# Mutating an antibody Fv against a HEPN domain protein

The target was a HEPN domain-containing protein from Thermoprotei.

Target sequence: MGYEAWIKKALRYRDYAREDLINNRYDSAAFFAQQSVEFLLKGVLIKLTGSRPLTHSLSELLALLAKVLGVSVPEEAMRCAEALESHYIQARYPDARLNEYRKWEGEEAVKCMEALWEYVRQVAGGVA

Starting Fv, numbered sequentially along each chain: VH: QVQLVQSGAEVKKPGASVKVSCKAFGYTFTTYFIHWVRQAPGQGLEWVGWIFPKTGVTNYAQKFQGRVTMTRDTSISTAYMELSRLRSDDTAVYYCARWDITKPGSLYFDYWGQGTMVTVSS VL: DIQMTQSPSSVSASVGDRVTIACRASQSVENYLNWYQQRPGKAPQLLIYAASTLHSGVPSRFSGSGSGTDFTLTINSLQPEDFATYYCQQILLEPWTFGGGTKLEIK

Computed backbone of the complex, before any changes:
Amino acid sequence: MGYEAWIKKALRYRDYAREDLINNRYDSAAFFAQQSVEFLLKGVLIKLTGSRPLTHSLSELLALLAKVLGVSVPEEAMRCAEALESHYIQARYPDARLNEYRKWEGEEAVKCMEALWEYVRQVAGGVA
Amino acid sequence: QVQLVQSGAEVKKPGASVKVSCKAFGYTFTTYFIHWVRQAPGQGLEWVGWIFPKTGVTNYAQKFQGRVTMTRDTSISTAYMELSRLRSDDTAVYYCARWDITKPGSLYFDYWGQGTMVTVSS
Amino acid sequence: DIQMTQSPSSVSASVGDRVTIACRASQSVENYLNWYQQRPGKAPQLLIYAASTLHSGVPSRFSGSGSGTDFTLTINSLQPEDFATYYCQQILLEPWTFGGGTKLEIK
């Protein structure tokens, strides 16, 4: 399975995140926002290095991408990666947090997803 | 200031190979992707692939897999595209183009080489 | 692959005319669409990126619009230097495909 399948799935999950936000499914929106960026970063890293990273940590994936490219990660991109990566657990498992996801959490997750998509495609030669 | 200067025109027989060079001036060669795009006479543009000069990683359009090889020499800021087993329908102008990774939102080819005509004739 | 279809393939116009060139994608490319101008014997040059954003130094008589599958390049008050071939390009999914081009000729 080539990097293309990861990119196509990342696009689909981005659509799911957008749709779920519109339909007030804030936990699902946050989950798919995290998954979208994770799959995008993995697809890009497979293309650039030939190897699939195993981590779910967006900050680690983003740091690895920056290392491969010889660039520094902008502070805003790293903050978005750190904010999103918790949703892999917190939005997926019903016992991971005490509170329901609020609207602003879904909105911030999707906003960070969009910002990270823009950044990753830019620095990765348009891989997507 | 930023400039991509390509090697001169080539005439080749079917079955031969051609190697086109693209020398970069006025910027840090290793931090920008180099894409290759070709244009057959009287036709539109066709993307061939890219190389990332820092690492040498390449990515080719499926149509060219197995026939194209992209390389670079960072000591002279030069990218290369080699196309093998040439056919008459490979006759085209071959362009190198730069992809900027340093400016947010710049998802486009900002500078192009002047083009290299490759003619494949029996 | 995402197919990009341009129309018309050529157009004849006079200086001062308004010209509209269409580009259609076979599936949504969101706003990931660029327009290039190619003068005879020259390499392409970027005009518009992100469907509607003018590249630095491009005259304001050029404008781009559209999203998804249908896009338009408009040249208001055509000038002599605008006689060229125009290409759209999608950059959502590799391979990054170009439209077939629209040749703009002097009437």
């Amino acid at each position: 399975m080539g990097y293309e399948a990861w990119i196509k799935k990342a696009l689909r999950y981005r659509d799911y995140a957008r749709e779920d936000l519109i339909n007030n499914r804030y936990d699902s929106a946050a989950f798919f926002a995290q998954q979208s960026v994770e799959f995008l970063l993995k697809g890009v890293l497979i293309k650039l290095t030939g190897s699939r990273p195993l981590t779910h940590s967006l900050s680690e994936l983003l740091a690895l991408l920056a290392k491969v490219l010889g660039v520094s990660v902008p502070e805003e991109a790293m903050r978005c990666a750190e904010a999103l990566e918790s949703h892999y657990i917190q939005a997926r498992y019903p016992d991971a947090r005490l509170n329901e996801y609020r609207k602003w959490e879904g909105e911030e997750a999707v906003k960070c997803m969009e910002a990270l998509w823009e950044y990753v495609r830019q620095v990765a030669g348009g891989v997507a | 200031q930023v400039q991509l200067v390509q090697s001169g025109a080539e005439v080749k027989k079917p079955g031969a190979s051609v190697k086109v060079s693209c020398k970069a001036f006025g910027y840090t060669f290793t931090t920008y992707f180099i894409h290759w795009v070709r244009q057959a006479p009287g036709q539109g543009l066709e993307w061939v692939g890219w190389i990332f000069p820092k690492t040498g990683v390449t990515n080719y359009a499926q149509k060219f897999q197995g026939r194209v090889t992209m390389t670079r020499d960072t000591s002279i800021s030069t990218a290369y595209m080699e196309l093998s087993r040439l056919r008459s329908d490979d006759t085209a102008v071959y362009y190198c183009a730069r992809w900027d990774i340093t400016k947010p939102g710049s998802l486009y080819f900002d500078y192009w080489g002047q083009g290299t005509m490759v003619t494949v004739s029996s | 692959d995402i197919q990009m279809t341009q129309s018309p393939s050529s157009v004849s116009a006079s200086v001062g005319d308004r010209v509209t060139i269409a580009c259609r994608a076979s599936q949504s490319v969101e706003n990931y669409l660029n327009w290039y101008q190619q003068r005879p014997g020259k390499a392409p040059q970027l005009l518009i990126y992100a469907a509607s954003t003018l590249h630095s130094g491009v005259p304001s008589r050029f404008s781009g619009s559209g999203s998804g599958t249908d896009f338009t390049l408009t040249i208001n008050s055509l000038q002599p230097e605008d006689f060229a071939t125009y290409y759209c390009q999608q950059i959502l999914l590799e391979p990054w495909t170009f439209g077939g081009g629209t040749k703009l000729e002097i009437k």

All structures and binding outcomes here were predicted by computer rather than measured.

## 1. VH D100->T / VL L93->F

VH D100, in CDR-H3, hydrogen-bonded to target Q122 through its backbone, while VL L93, in CDR-L3, rested against target L11. For this pair, the predicted binding verdict was strongly unfavorable, and the starting Fv remained the parent sequence. The mutant could not be placed reliably on the target. Phenylalanine may have fitted poorly beside target L11, or threonine may have reshaped CDR-H3.

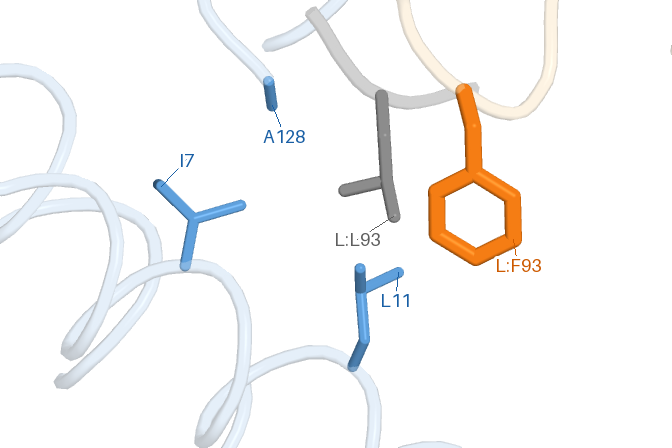
VL L93->F near target I7, L11 and A128, with the old side chain gray, the new one orange and target residues blue. The close-ups each come from a single predicted structure, whose polar contacts are dashed; the text counts only contacts that most of the models share.

## 2. VH F33->V / VL W96->Q

VH F33, in CDR-H1, lay against target A124 and G125, and VL W96, in CDR-L3, covered target G125 and G126. After these mutations, the predicted affinity was much lower, and neither was kept. The new contacts were uncertain. Glycine leaves its backbone exposed to flat rings, so removing both aromatics plausibly left this stretch poorly covered.

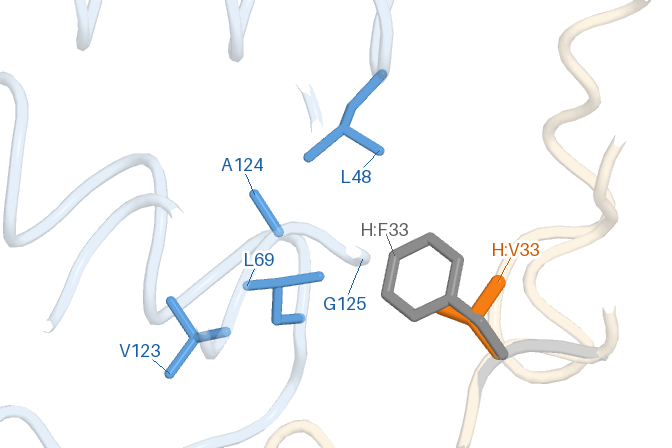
VH F33->V, overlaid on the parent's pose, with target L48, L69 and V123 to G125.

## 3. VH V57->F / VH I101->L

VH V57, in CDR-H2, touched target L48, and VH I101, in CDR-H3, touched target Q122 and V123. Compared with the parent sequence, this design was computed to bind worse and was dropped. No dependable binding geometry emerged. Both positions stayed hydrophobic, which suggested a problem of size or shape.

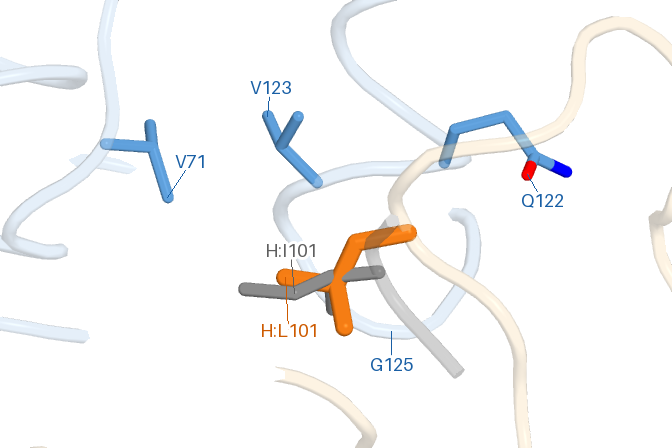
VH I101->L with target V71, Q122, V123 and G125.

## 4. VH G105->M / VH S106->P

Both CDR-H3 residues hydrogen-bonded to target Q122 through their backbones, and the serine also used its side chain. The modelled verdict on binding was heavily against the pair, so the parent sequence stood. The complex was too uncertain to interpret, but loop distortion was a reasonable guess: glycine allows unusual backbone angles, while proline restricts them and lacks an amide hydrogen.

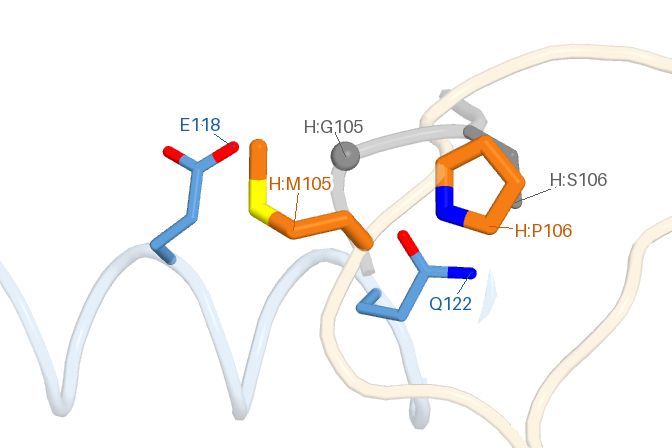
VH G105->M / VH S106->P with target E118 and Q122.

## 5. VH I101->D / VL E94->D

VH I101 sat against target Q122 and V123. VL E94, in CDR-L3, formed a salt bridge with target K47 and a backbone-to-backbone hydrogen bond with target A128. With both aspartates in place, expected affinity fell sharply, and the design was discarded. It had no trustworthy pose. VL position 94 kept its charge, so the new charge beside hydrophobic target V123 seemed the likelier cause.

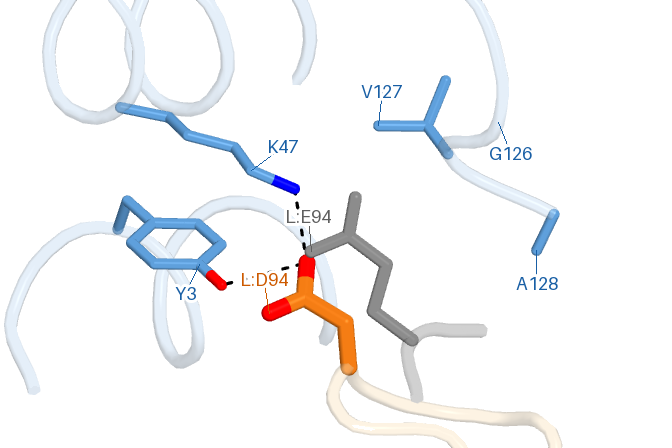
VL E94->D with target Y3, K47 and G126 to A128.

## 6. VH K54->L / VH W99->Y

VH K54, in CDR-H2, leaned on target L69 and G70. VH W99, in CDR-H3, hydrogen-bonded to the backbone of target Q122 and lay over G125 and G126. Against the parent sequence, predicted binding was far worse, and nothing carried forward. The mutant's placement was unclear. Tyrosine may have failed to reproduce the indole's hydrogen bond, though losing the lysine could also have mattered.

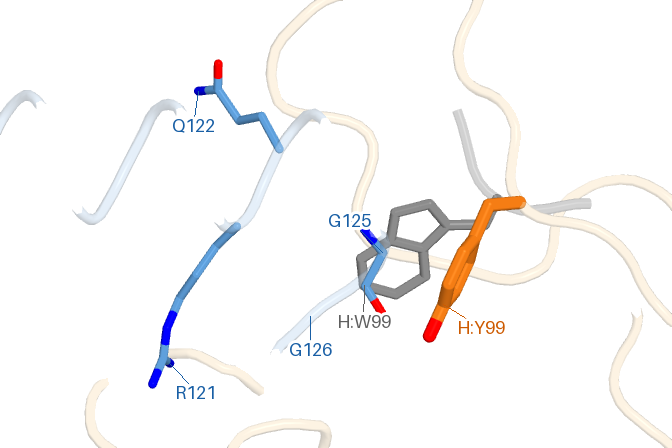
VH W99->Y with target R121, Q122, G125 and G126.

## 7. VH W50->T / VH T55->Y

In CDR-H2, VH W50 pressed against target K47 and L48, while VH T55 only grazed target V68. Here the computed binding verdict was very unfavorable, leaving the parent sequence unchanged. No new contacts could be assigned. Threonine probably could not fill the tryptophan's space, and tyrosine may have crowded the loop.

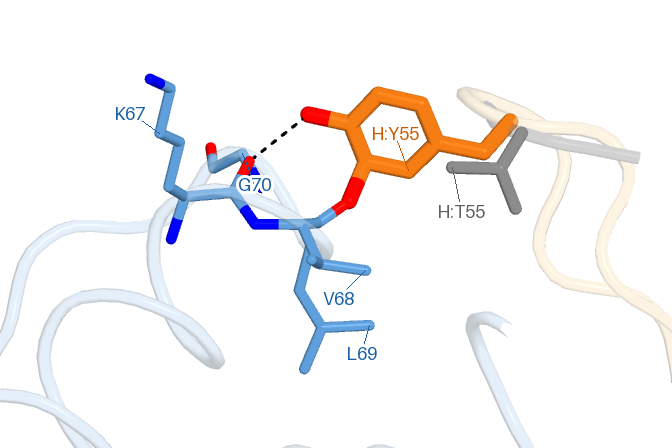
VH T55->Y with target K67, V68, L69 and G70.

## 8. VH N59->D / VL I91->W

VH N59, in CDR-H2, touched and hydrogen-bonded to target K47. The backbone of VL I91, in CDR-L3, bonded to target R121. After the swap, modelled affinity was far lower, and the design was set aside without a reliable pose. Aspartate could in principle suit a lysine, so the bulky tryptophan was a plausible, unproven culprit.

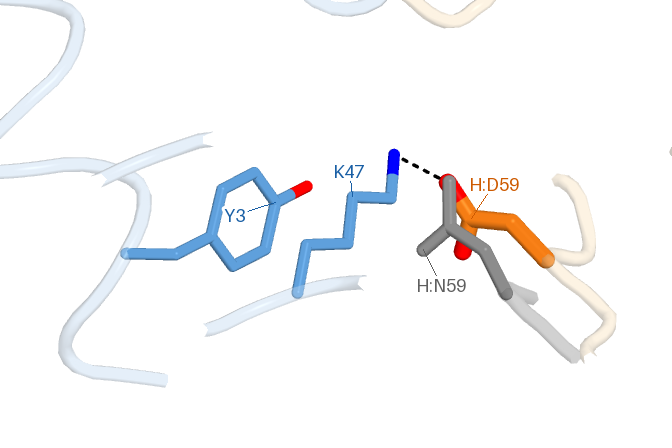
VH N59->D with target Y3 and K47.

## 9. VH F33->T / VH T55->F

VH F33 covered target A124 and G125, and VH T55 brushed target V68. Relative to the parent sequence, this design was predicted to bind much worse and was not retained. Its interface remained unresolved. It echoed designs 2 and 7: losing the ring at VH position 33, adding one at 55, or both may have spoiled the fit.

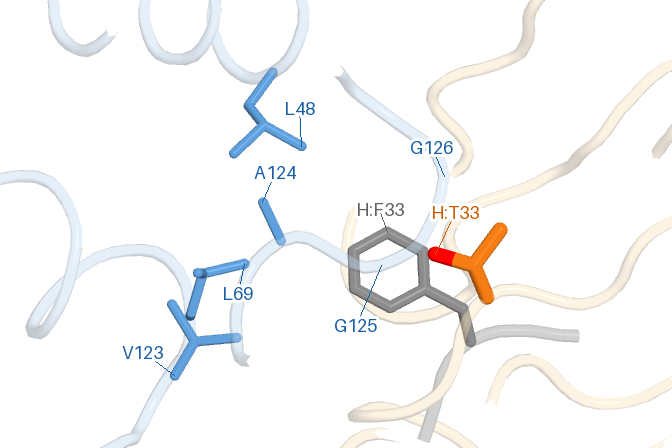
VH F33->T with target L48, L69 and V123 to G126.

## 10. VH F33->H / VL E94->V

VH F33 again started against target A124 and G125, with VL E94 holding target K47 and the A128 backbone. For these mutations, the predicted binding verdict was strongly favorable, and the design became the parent sequence.

VH H33 hydrogen-bonded to the backbone of target V123, and VL V94 nestled against target G126 and V127. VH W47 gained contact with target G126, while VH W50 reached target A124 and bonded to the G125 backbone. Packing was lost between VH N59 and target K47, and between VH W99 and target G125.

Histidine kept a flat ring while adding polarity, and valine offered a compact nonpolar surface. Together they seemed to seat the target's C-terminal tail better, although neither was tested alone.

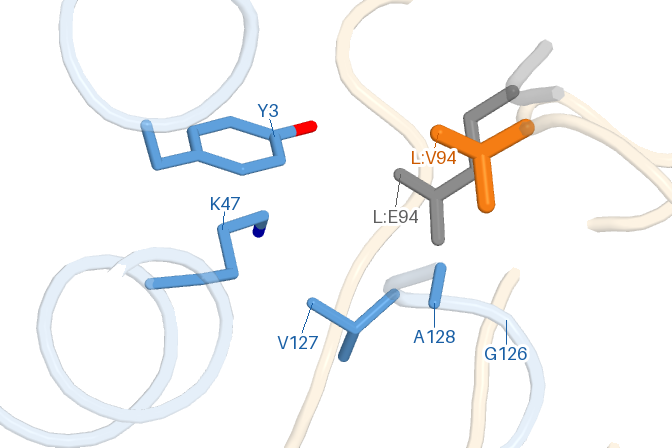
VL E94->V with target Y3, K47 and G126 to A128.

## 11. VH I101->L / VL E30->Q

VH I101 now rested on target V123. VL E30, in CDR-L1, formed salt bridges with target R14 and R18, close to the like-charged D15. After these mutations, computed affinity dropped steeply, and both were rejected. There was no credible pose to inspect. Neutral glutamine would have given up the salt bridges, but leucine, also present in design 3, may have shared the blame.

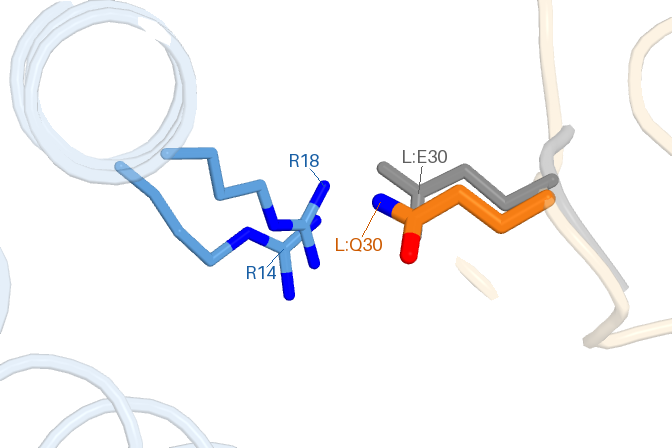
VL E30->Q, overlaid on the parent's pose, with target R14 and R18.

## 12. VH F52->N / VL V94->D

VH F52, in CDR-H2, lay on target L69 and V71, and VL V94 on target G126 and V127. Compared with the parent sequence, this design was predicted to bind better, and it took over as parent.

VH N52 still touched target L69 and also hydrogen-bonded to its backbone. VL D94 kept the valine's contacts while adding a hydrogen bond to target Y3 and a salt bridge with K47. Nearby, VH T55 bonded to the target V68 backbone, VH W50 met target L69, and VH V57 met target L48, though VH H33 lost its bond to target V123.

Both small polar residues appeared to add bonds while preserving useful packing. Aspartate at VL position 94 had also featured in design 5, which cast further suspicion on VH I101->D there, although the backgrounds differed.

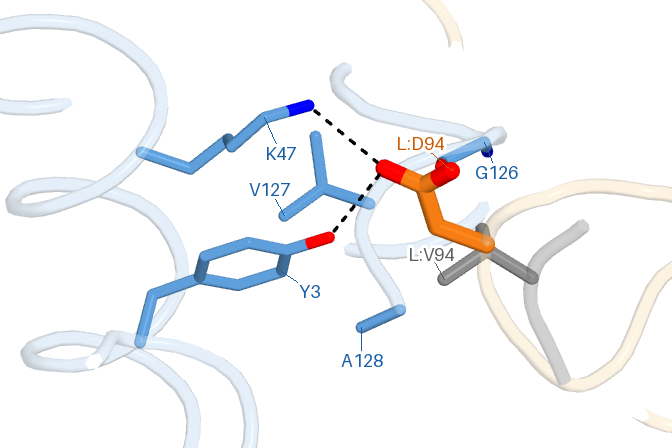
VL V94->D with target Y3, K47 and G126 to A128.

## 13. VH N59->I / VH I101->Y

VH N59 hydrogen-bonded to target K47 and the G126 backbone, and touched V127. VH I101 sat on target V71 and V123. The modelled binding verdict on this pair was unfavorable, so design 12 remained the parent sequence.

VH I59 contacted target K47, L48 and V127 without the hydrogen bonds, and VH Y101 kept the isoleucine's partners. VH W50 gained packing against target G125, while VH N52 lost its packing against target L69. The missing hydrogen bonds were a likely cost, though the larger tyrosine could have contributed.

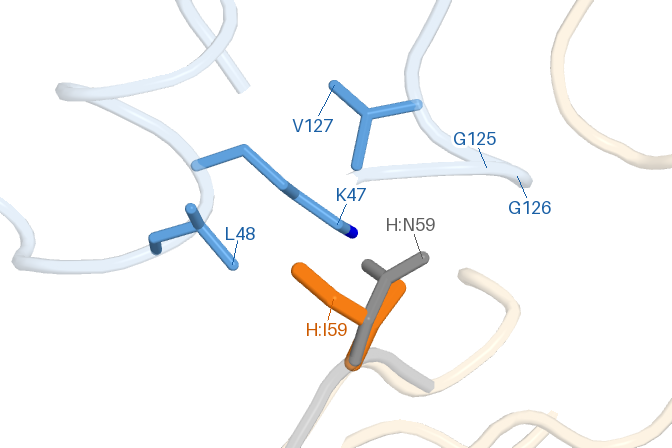
VH N59->I with target K47, L48 and G125 to V127.

## 14. VH I101->A / VL E30->D

VH I101 spanned target V71 and V123, and VL E30 paired with target R14 and R18 near D15. After both side chains were shortened, predicted affinity was lower, and the parent sequence was kept.

VL D30 preserved both salt bridges and no longer sat close to target D15, but VH A101 merely skimmed target Q122. VL Y32 switched its hydrogen bond from target E118 to R14, and VL D94 lost contact with target G126. Uncovering target V71 and V123 seemed the simplest explanation.

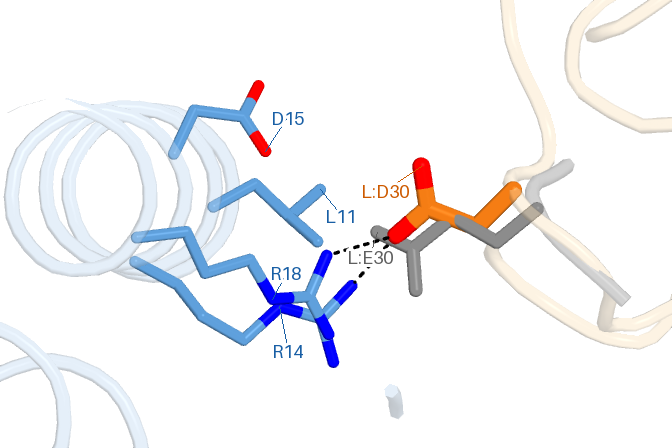
VL E30->D with target L11, R14, D15 and R18.

## What the predictions favored

Design 12 was the best overall, with far better predicted binding than the start and a confidently modelled interface. It carried VH F33->H / VH F52->N / VL E94->D.

Final Fv: VH: QVQLVQSGAEVKKPGASVKVSCKAFGYTFTTYHIHWVRQAPGQGLEWVGWINPKTGVTNYAQKFQGRVTMTRDTSISTAYMELSRLRSDDTAVYYCARWDITKPGSLYFDYWGQGTMVTVSS VL: DIQMTQSPSSVSASVGDRVTIACRASQSVENYLNWYQQRPGKAPQLLIYAASTLHSGVPSRFSGSGSGTDFTLTINSLQPEDFATYYCQQILLDPWTFGGGTKLEIK

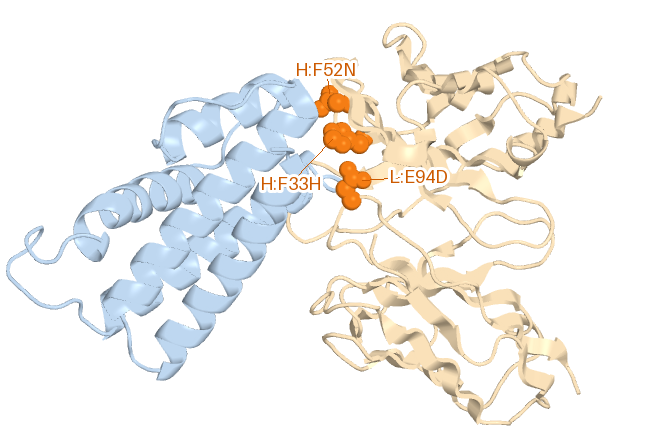
The final complex, with the target pale blue, the binder pale orange and the side chains changed from the start as orange spheres.

The predictions favored a binder that held target Q122 with the CDR-H3 backbone and target R121 with the backbones of VL I91 and L92. Broad aromatics at VH W47, VH W50 and VL W96 lined the target's glycine-rich tail. Around them, the preferred design had an acid at VL position 30 for target R14 and R18, isoleucine at VH 101 for target V71 and V123, and a hydrogen-bonding asparagine at VH 59 for target K47. The gains came with a polar ring at VH 33, a small amide at VH 52 and a compact residue at VL 94, ultimately aspartate.

The predictions disfavored designs that replaced interface tryptophans, altered VH G105 and S106, removed the ring at VH 33, put an aromatic at VH 55 or substituted VH I101. Because every mutation came paired with another, these preferences for individual positions remained inferences.